Computed effects of mutations in a 63-residue minibinder against a transglycosylase SLT domain

The target is a transglycosylase SLT domain-containing protein from Burkholderiales.

Target sequence: MLEAVAIDLAQRASVAEVRSSPGAAAQPAWYRPVTAQCLVEEAGRQRLELVKLLAVMKAEGGRVGMFSRNTDGSYDIGPMQVNTIHLPELAKLFNRSAGEVARLMAYDGCFNVAVGAWLLRKRTNEADGDFWYGIGRYHSKTPVHSTRYILRVHSVMQDIVKKSLADDAKARTVTYAGAAAPEQQGQ
Starting binder sequence: MSKSEEDEEIIEELLELLDFFIETGSGPLEKVARIVRDSDLSPEQQDKAIAIGRRRLRAFRAR

The predicted pose of the binder on its target:
């Protein structure tokens, strides 16, 4: 059901932003794109519905290689727009320097998704299992913005569901017509 | 956009979220109320949103 949407969103998160990064006239020596497979795997690892992970990634609008500067001087990094405030915790978790983690978050799309999914689970648990309330608290440093973020992610999720259902309806119609045509004597 | 127009949009979106909670889980009004309390709606508009949500939940259950 969500496979075509996941493939499309993974591709969009991986391609355009690498060319637009400041000082990135060429690709870094290494990078890994976001894939539908890693989105599925990381949603499963964190016991998140895939559609919720997709909705957050699309709502964030991030890309591999993307750094978005915040007014407090922090950055949001990569497909999931993971904030640099998390670097000390992540450095401990992965037993790496903050600089190494930041580079992985920027240029390894599936690492970035893994961190993003882990943060969503952490915020959900801090909200007593309430995913929607939890993501609002994750996003907002200002109390009034958490509700607007929740509504944005929910709207994006509804669009993803509608698109996935439309894609399934098209595939079913084409498959039925094709299957019926070859087996009828009119061949 | 005026504050009043923004408030109406937020309330309408909260009602869409309420419908989702009604369809998929328990405690739909409690979940929406928790979110409403963190919003930038005035206390009066928060109460209005919750009251509309309560009426909507009752109407759904009466079907």

All structures and all effects on binding described here are computed by a structure prediction model; none has been measured in a laboratory.

In the p.Phe20Leu + p.Phe21Ile + p.Asp40Asn variant, the predicted bond with the target is much weaker than in the reference, which at this point is the starting design. In the reference, binder Phe20 and Phe21 lie on helix 1. Phe20 packs against target Trp132, His154 and Met157, and Phe21 against Trp132. Asp40, in the loop after helix 2, packs on target Val144 and forms a salt bridge with Arg148. The model places the variant too uncertainly for new contacts to be read. Asparagine has no charge to keep the salt bridge, which may contribute, but the three mutations cannot be separated. The reference stays unchanged.

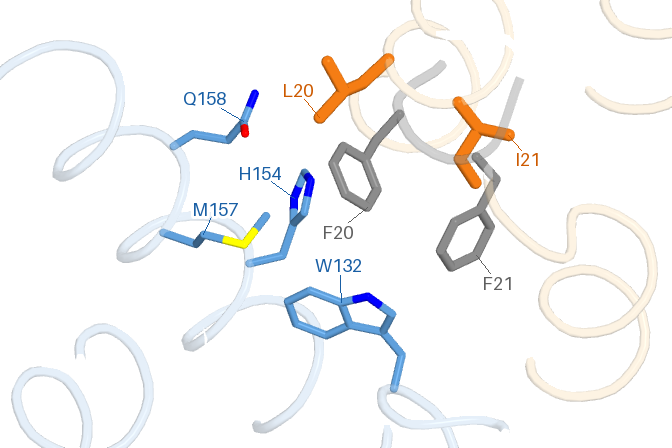
Close-up of p.Phe20Leu and p.Phe21Ile, with the variant laid onto the earlier design's pose, near target Trp132, His154 and Met157; the old side chains are gray, the new ones orange and the target's residues blue. Dashes in these pictures mark polar contacts in a single prediction; only those that persist from model to model count as bonds in the text.

Predicted affinity of the binder for the target following p.Leu14Met + p.Leu17Tyr + p.Asp38Glu, with the same design as reference, decreases greatly. Leu14 and Leu17 sit on helix 1, where they pack on target Leu151 and His154 respectively. Asp38, on helix 2, hydrogen-bonds to target Tyr133 and packs against it. None of these contacts can be traced in the variant, whose placement is unreliable. Glutamate keeps the negative charge of aspartate but is longer, so it may not fit the same place beside Tyr133. Which mutation does the damage remains open, and the reference is kept.

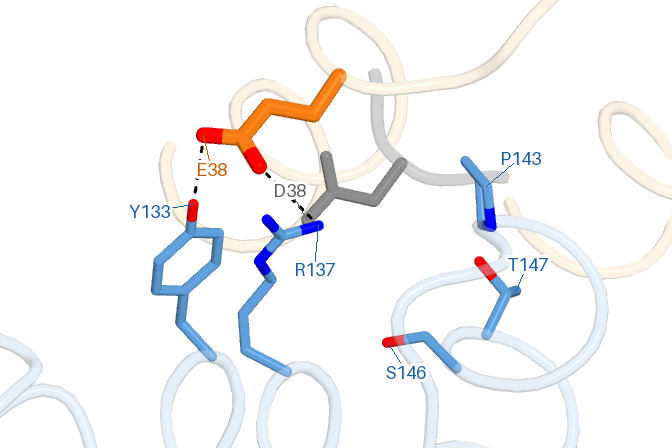
Close-up of p.Asp38Glu near target Tyr133, Arg137, Pro143 and Thr147.

Binding is evaluated for p.Glu16Asn + p.Phe20Thr + p.Asp38Val, which is predicted to hurt it severely. Glu16, on helix 1, makes only marginal contact with target His154 in the reference, whereas Phe20 covers Trp132, His154 and Met157, and Asp38 bonds to Tyr133. The model finds no dependable position for the altered binder. Threonine lacks the aromatic ring of phenylalanine, and this probably leaves less to pack on that part of the target, although the round does not isolate its share. None of the three mutations is carried forward.

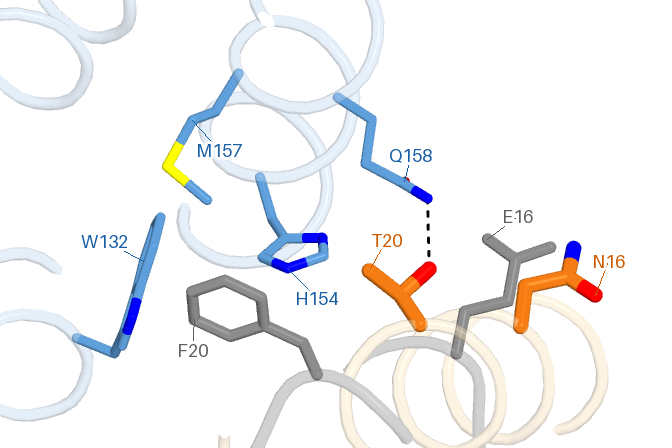
Close-up of p.Phe20Thr and p.Glu16Asn near target Trp132, His154 and Met157.

Flagging p.Glu13Ala: this variant is probably looser than the reference, by a plain margin in the prediction. Glu13 lies on helix 1 and packs on target Leu151. The contacts of Ala13 are not resolved with any confidence. Alanine is smaller, so it may offer Leu151 less to pack on, but the contacts do not settle the matter. The reference retains Glu13.

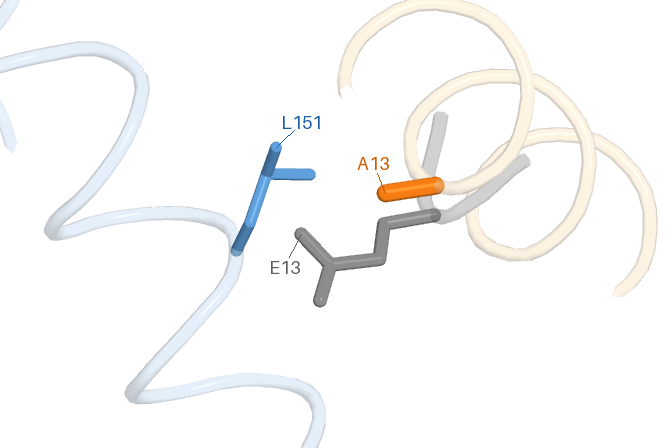
Close-up of p.Glu13Ala near target Leu151.

Computed for p.Ile10Asp + p.Phe20Thr + p.Arg34Asp: much weaker binding to the target. Ile10, on helix 1, has only slight contact with target Arg148 and Leu151. Arg34, on helix 2, does far more in the reference: its side chain hydrogen-bonds to the backbone of target Ala127, forms a salt bridge with Asp130 and packs on Tyr133. The variant yields no trustworthy arrangement at the interface. Aspartate at position 34 would bring a negative charge towards the negative Asp130, a likely source of repulsion, though the loss of Phe20 may weigh as much. The reference does not change.

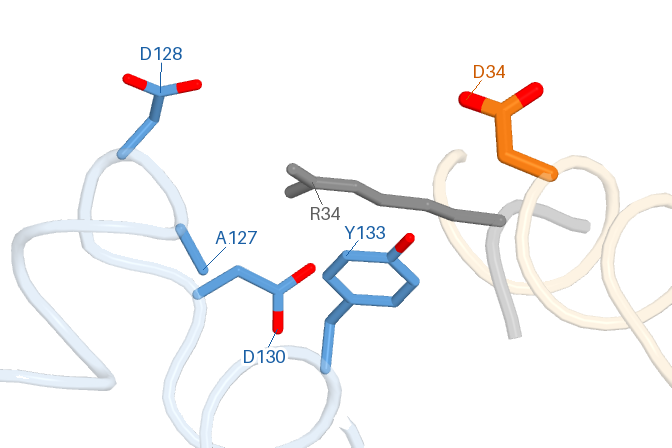
Close-up of p.Arg34Asp, with the variant laid onto the earlier design's pose, near target Ala127, Asp130 and Tyr133.

Probably, p.Phe20Tyr leaves the binder binding the target far less tightly. This round changes position 20 alone, where phenylalanine packs on target Trp132, His154 and Met157. Tyrosine keeps the aromatic ring and adds a polar hydroxyl group. The model cannot settle on a pose for it, and the contacts do not show why so small a change costs so much. Phe20 remains in the reference.

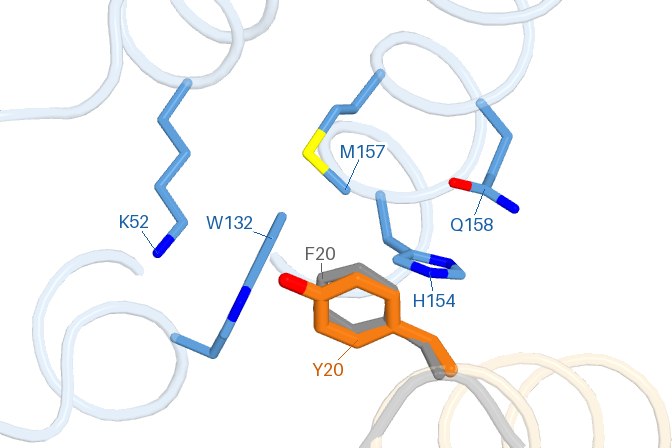
Close-up of p.Phe20Tyr, with the variant laid onto the earlier design's pose, near target Lys52, Trp132, His154 and Met157.

In the p.Leu17Phe variant, the predicted bond with the target is much weaker than in the reference. Leu17 packs on target His154 from helix 1. Phenylalanine is also nonpolar but bulkier, and its contacts cannot be established. Since the mutation stands alone, the predicted loss belongs to it; the larger ring may simply not fit here. The reference keeps Leu17.

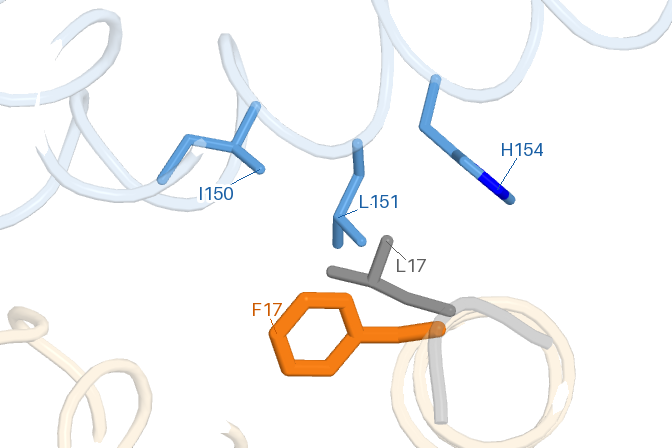
Close-up of p.Leu17Phe, with the variant laid onto the earlier design's pose, near target Ile150, Leu151 and His154.

Predicted affinity of the binder for the target following p.Asp40Thr, with the reference unchanged, decreases greatly. Asp40 is the loop residue that packs on target Val144 and pairs with Arg148 in a salt bridge. Threonine is uncharged and cannot form that salt bridge, which probably accounts for at least part of the loss. The variant's own contacts are too uncertain to describe. Asp40 is retained.

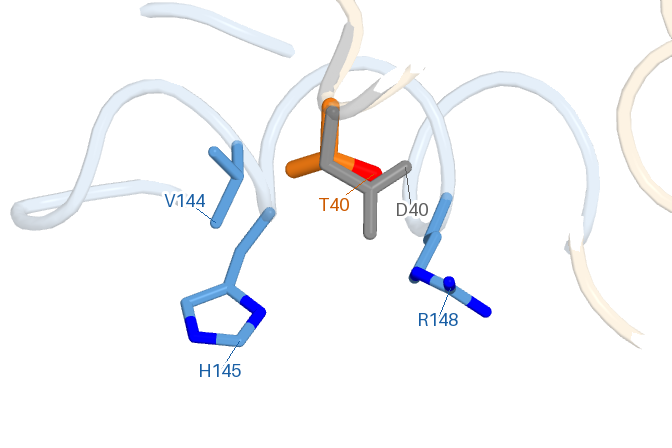
Close-up of p.Asp40Thr, with the variant laid onto the earlier design's pose, near target Val144, His145 and Arg148.

Binding is evaluated for p.Ile10Leu + p.Leu17Val + p.Arg34Lys, which is predicted to hurt it severely. Ile10 contributes little contact in the reference, Leu17 packs on target His154, and Arg34 engages Ala127, Asp130 and Tyr133. No firm pose emerges for the variant. Lysine preserves the positive charge at position 34, so charge alone does not explain the result, and valine at position 17 is smaller than leucine. The contributions cannot be told apart, and the reference carries on without these mutations.

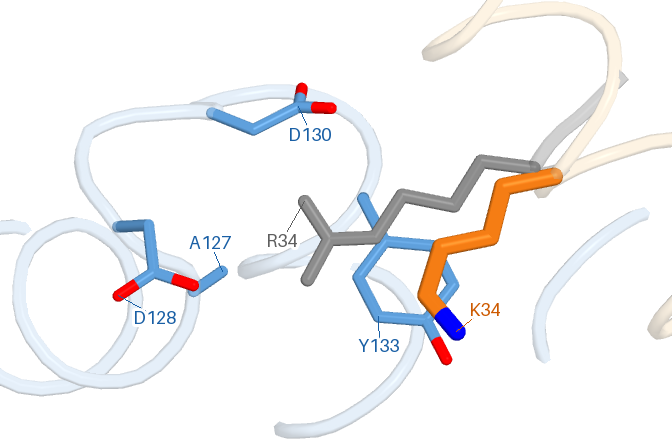
Close-up of p.Arg34Lys, with the variant laid onto the earlier design's pose, near target Ala127, Asp130 and Tyr133.

Flagging p.Ile10Leu + p.Leu17Phe + p.Ile35Glu: the variant is probably much looser than the reference. Ile35, on helix 2, packs on target Thr147 and Ile150, and its backbone hydrogen-bonds to Thr147. The interface of the variant is not predicted with confidence. Glutamate would place a charge against nonpolar Ile150, which is probably unfavorable. However, p.Leu17Phe is already predicted to be very costly by itself, so the effect of Glu35 remains unproven. The reference is unaltered.

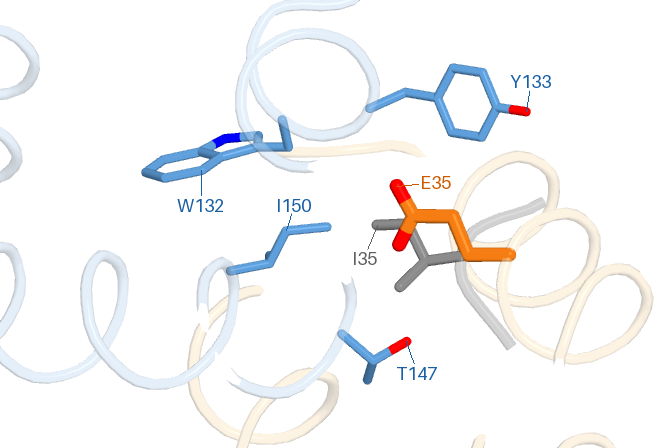
Close-up of p.Ile35Glu near target Trp132, Tyr133, Thr147 and Ile150.

Computed for p.Gly25Glu: much tighter binding to the target. Gly25 lies in the loop between helix 1 and helix 2 and has no steady contact with the target. Glu25 gains only a marginal one, with Trp132. Elsewhere, binder Lys31 on helix 2 now packs on target Asp130, a pairing of opposite charges that may help. These modest contact changes do not fully explain so large a predicted gain. The variant becomes the reference, and Glu25 is carried forward.

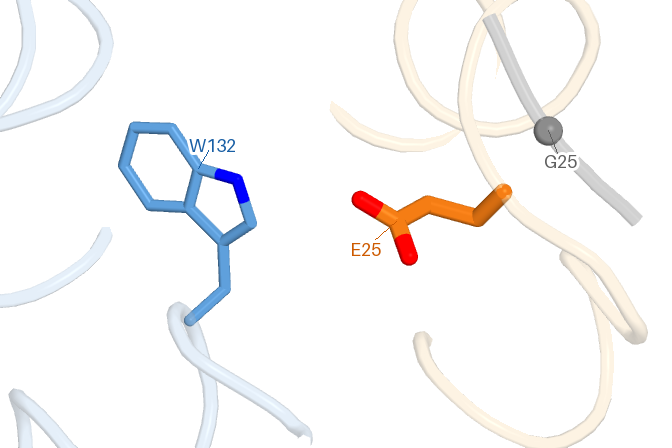
Close-up of p.Gly25Glu near target Trp132.

Probably, p.Leu17Gly + p.Phe20Asn + p.Asp40Tyr leaves the binder binding the target far less tightly than the new reference. There, Leu17 packs on target Leu151 and His154, Phe20 on Trp132, His154 and Met157, and Asp40 on Val144 while forming its salt bridge with Arg148. The model loses any clear view of these contacts in the variant. Glycine has no side chain to pack with, and this probably contributes, as may the other two changes. The reference with Glu25 stands.

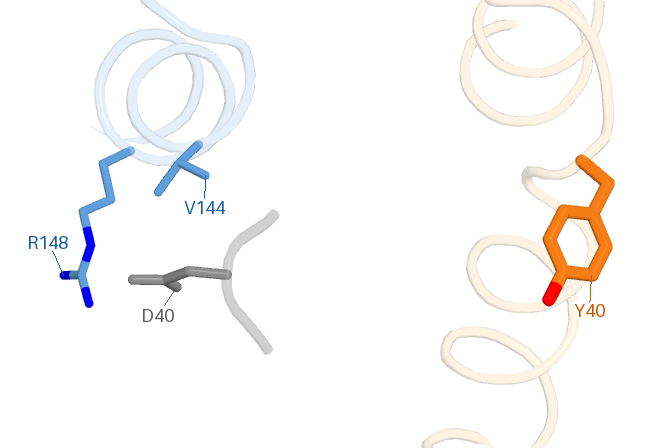
Close-up of p.Asp40Tyr, with the variant laid onto the earlier design's pose, near target Val144 and Arg148.

In the p.Glu13Ala + p.Glu16Lys + p.Phe20Tyr variant, the predicted bond with the target is stronger than in the reference. All three positions are on helix 1, and their contacts are largely conserved: Ala13 still packs on target Leu151, Lys16 still has only slight contact with His154, and Tyr20 still packs on Trp132, His154 and Met157. The contacts therefore do not explain the gain. Ala13 and Tyr20 are each predicted to be harmful alone in the starting design, which lacks Glu25, so their effect appears to depend on the surrounding sequence. Lys16 has not been tested alone. All three mutations enter the reference together.

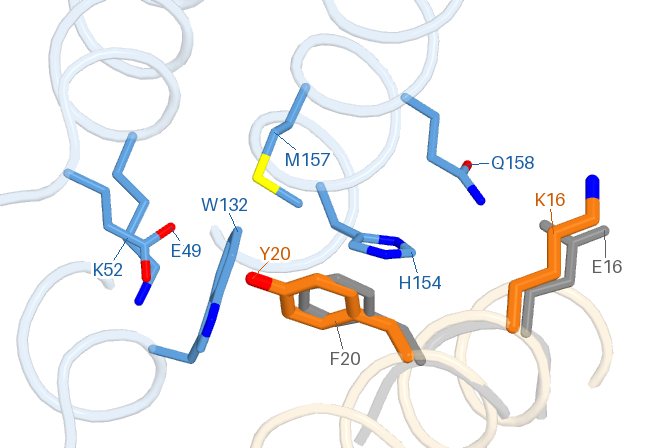
Close-up of p.Phe20Tyr and p.Glu16Lys near target Glu49, Lys52, Trp132, His154 and Met157.

Predicted affinity of the binder for the target following p.Tyr20Phe + p.Lys31Val + p.Asp40Asn, with the updated design as reference, decreases greatly. Tyr20 holds the aromatic position on helix 1, Lys31 packs on target Asp130, and Asp40 keeps its salt bridge with Arg148. The variant has no reliably predicted pose. Valine and asparagine both remove a charge that faces an opposite one on the target, a plausible cause of the loss, but the return to phenylalanine cannot be excluded. The reference retains Tyr20, Lys31 and Asp40.

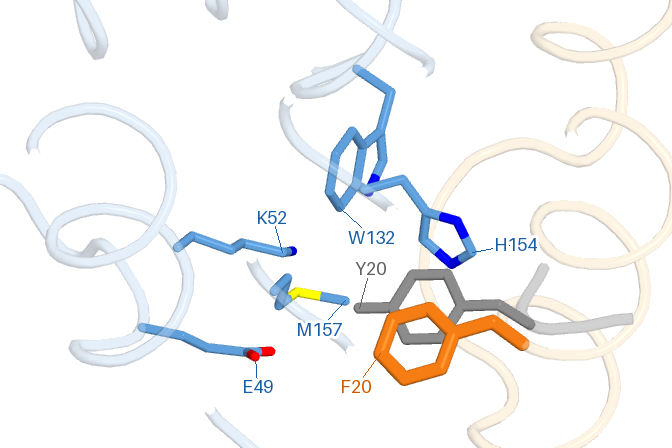
Close-up of p.Tyr20Phe, with the variant laid onto the earlier design's pose, near target Glu49, Lys52, Trp132, His154 and Met157.

Binding is evaluated for p.Glu9Ala, which is predicted neither to help nor to hurt it appreciably. Position 9, on helix 1, has no steady contact with the target before or after the mutation, which fits the small effect. The packing of binder Ser39 on target Thr147 is no longer seen, apparently at little cost. The reference keeps Glu9.

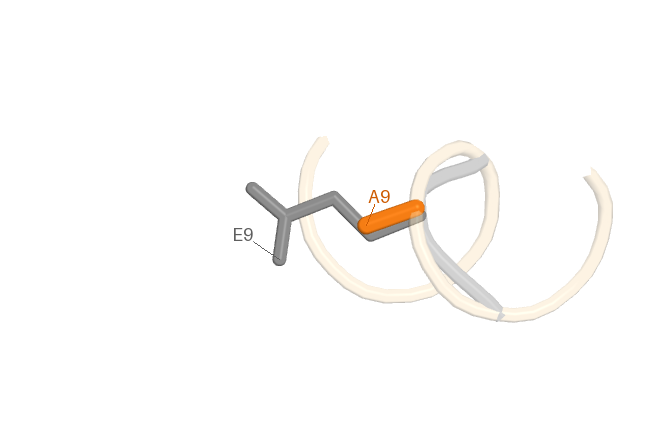
Close-up of p.Glu9Ala; no target residue is close enough to be drawn.

Flagging p.Arg34Gln: the variant is probably much looser than the reference. Arg34 forms a salt bridge with target Asp130 and packs on Tyr133. Gln34 has no steady contact with the target, and the binder is predicted in a different pose. Glutamine is polar but uncharged, so it cannot replace the salt bridge, and this probably contributes to the loss. Arg34 stays.

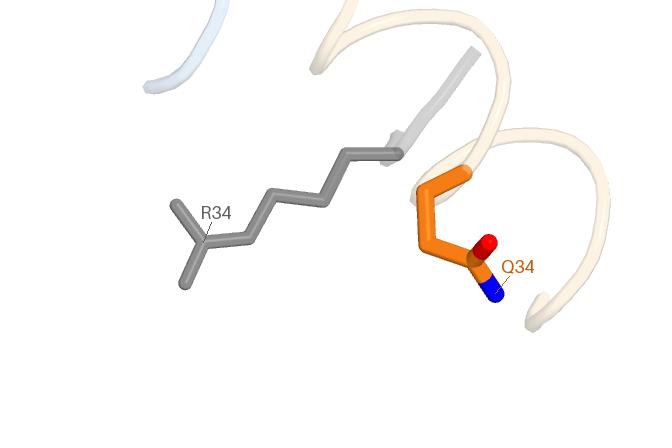
Close-up of p.Arg34Gln, with the old binder laid onto the new pose; no target residue is close enough to be drawn.

The best design overall is thus the starting binder with p.Glu13Ala + p.Glu16Lys + p.Phe20Tyr + p.Gly25Glu, and its predicted binding is far stronger than that of the start.

Final binder sequence: MSKSEEDEEIIEALLKLLDYFIETESGPLEKVARIVRDSDLSPEQQDKAIAIGRRRLRAFRAR

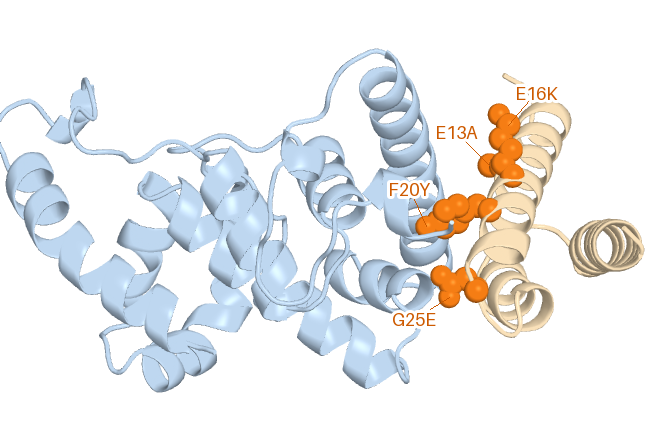
The whole final complex, with the target in pale blue, the binder in pale orange and the side chains that differ from the start as orange spheres.

The predictions favor a binder that meets this target with two helices and the loop that follows them. On helix 1, position 20 calls for an aromatic side chain against target Trp132, His154 and Met157. Whether phenylalanine or tyrosine is preferred seems to depend on the rest of the sequence, and the smaller or more polar replacements appear only in losing combinations. Position 17 favors leucine: phenylalanine alone is predicted to be very costly, and tyrosine, valine and glycine all occur in weakened variants. Leu14 and Phe21 add nonpolar packing on Leu151 and Trp132, but their replacements are tested only alongside others.

On helix 2, Arg34 is best kept for Asp130 and Tyr133. Glutamine alone is predicted to lose much of the binding, while lysine and aspartate fail in company. A positive Lys31 also suits Asp130, although its removal is not isolated. Ile35 and Asp38 are worth preserving for Thr147, Ile150 and Tyr133, with the same reservation. In the loop, Asp40 is the favored partner for Arg148: threonine alone is predicted to be very harmful, and no uncharged replacement appears in an improved design.

The predictions advise against uncharged residues at positions 34 and 40, and against altering Leu17. They also show that contacts are an incomplete guide. Glu25 brings a large predicted gain with little direct contact, and the joint benefit of Ala13, Lys16 and Tyr20 cannot be divided among them.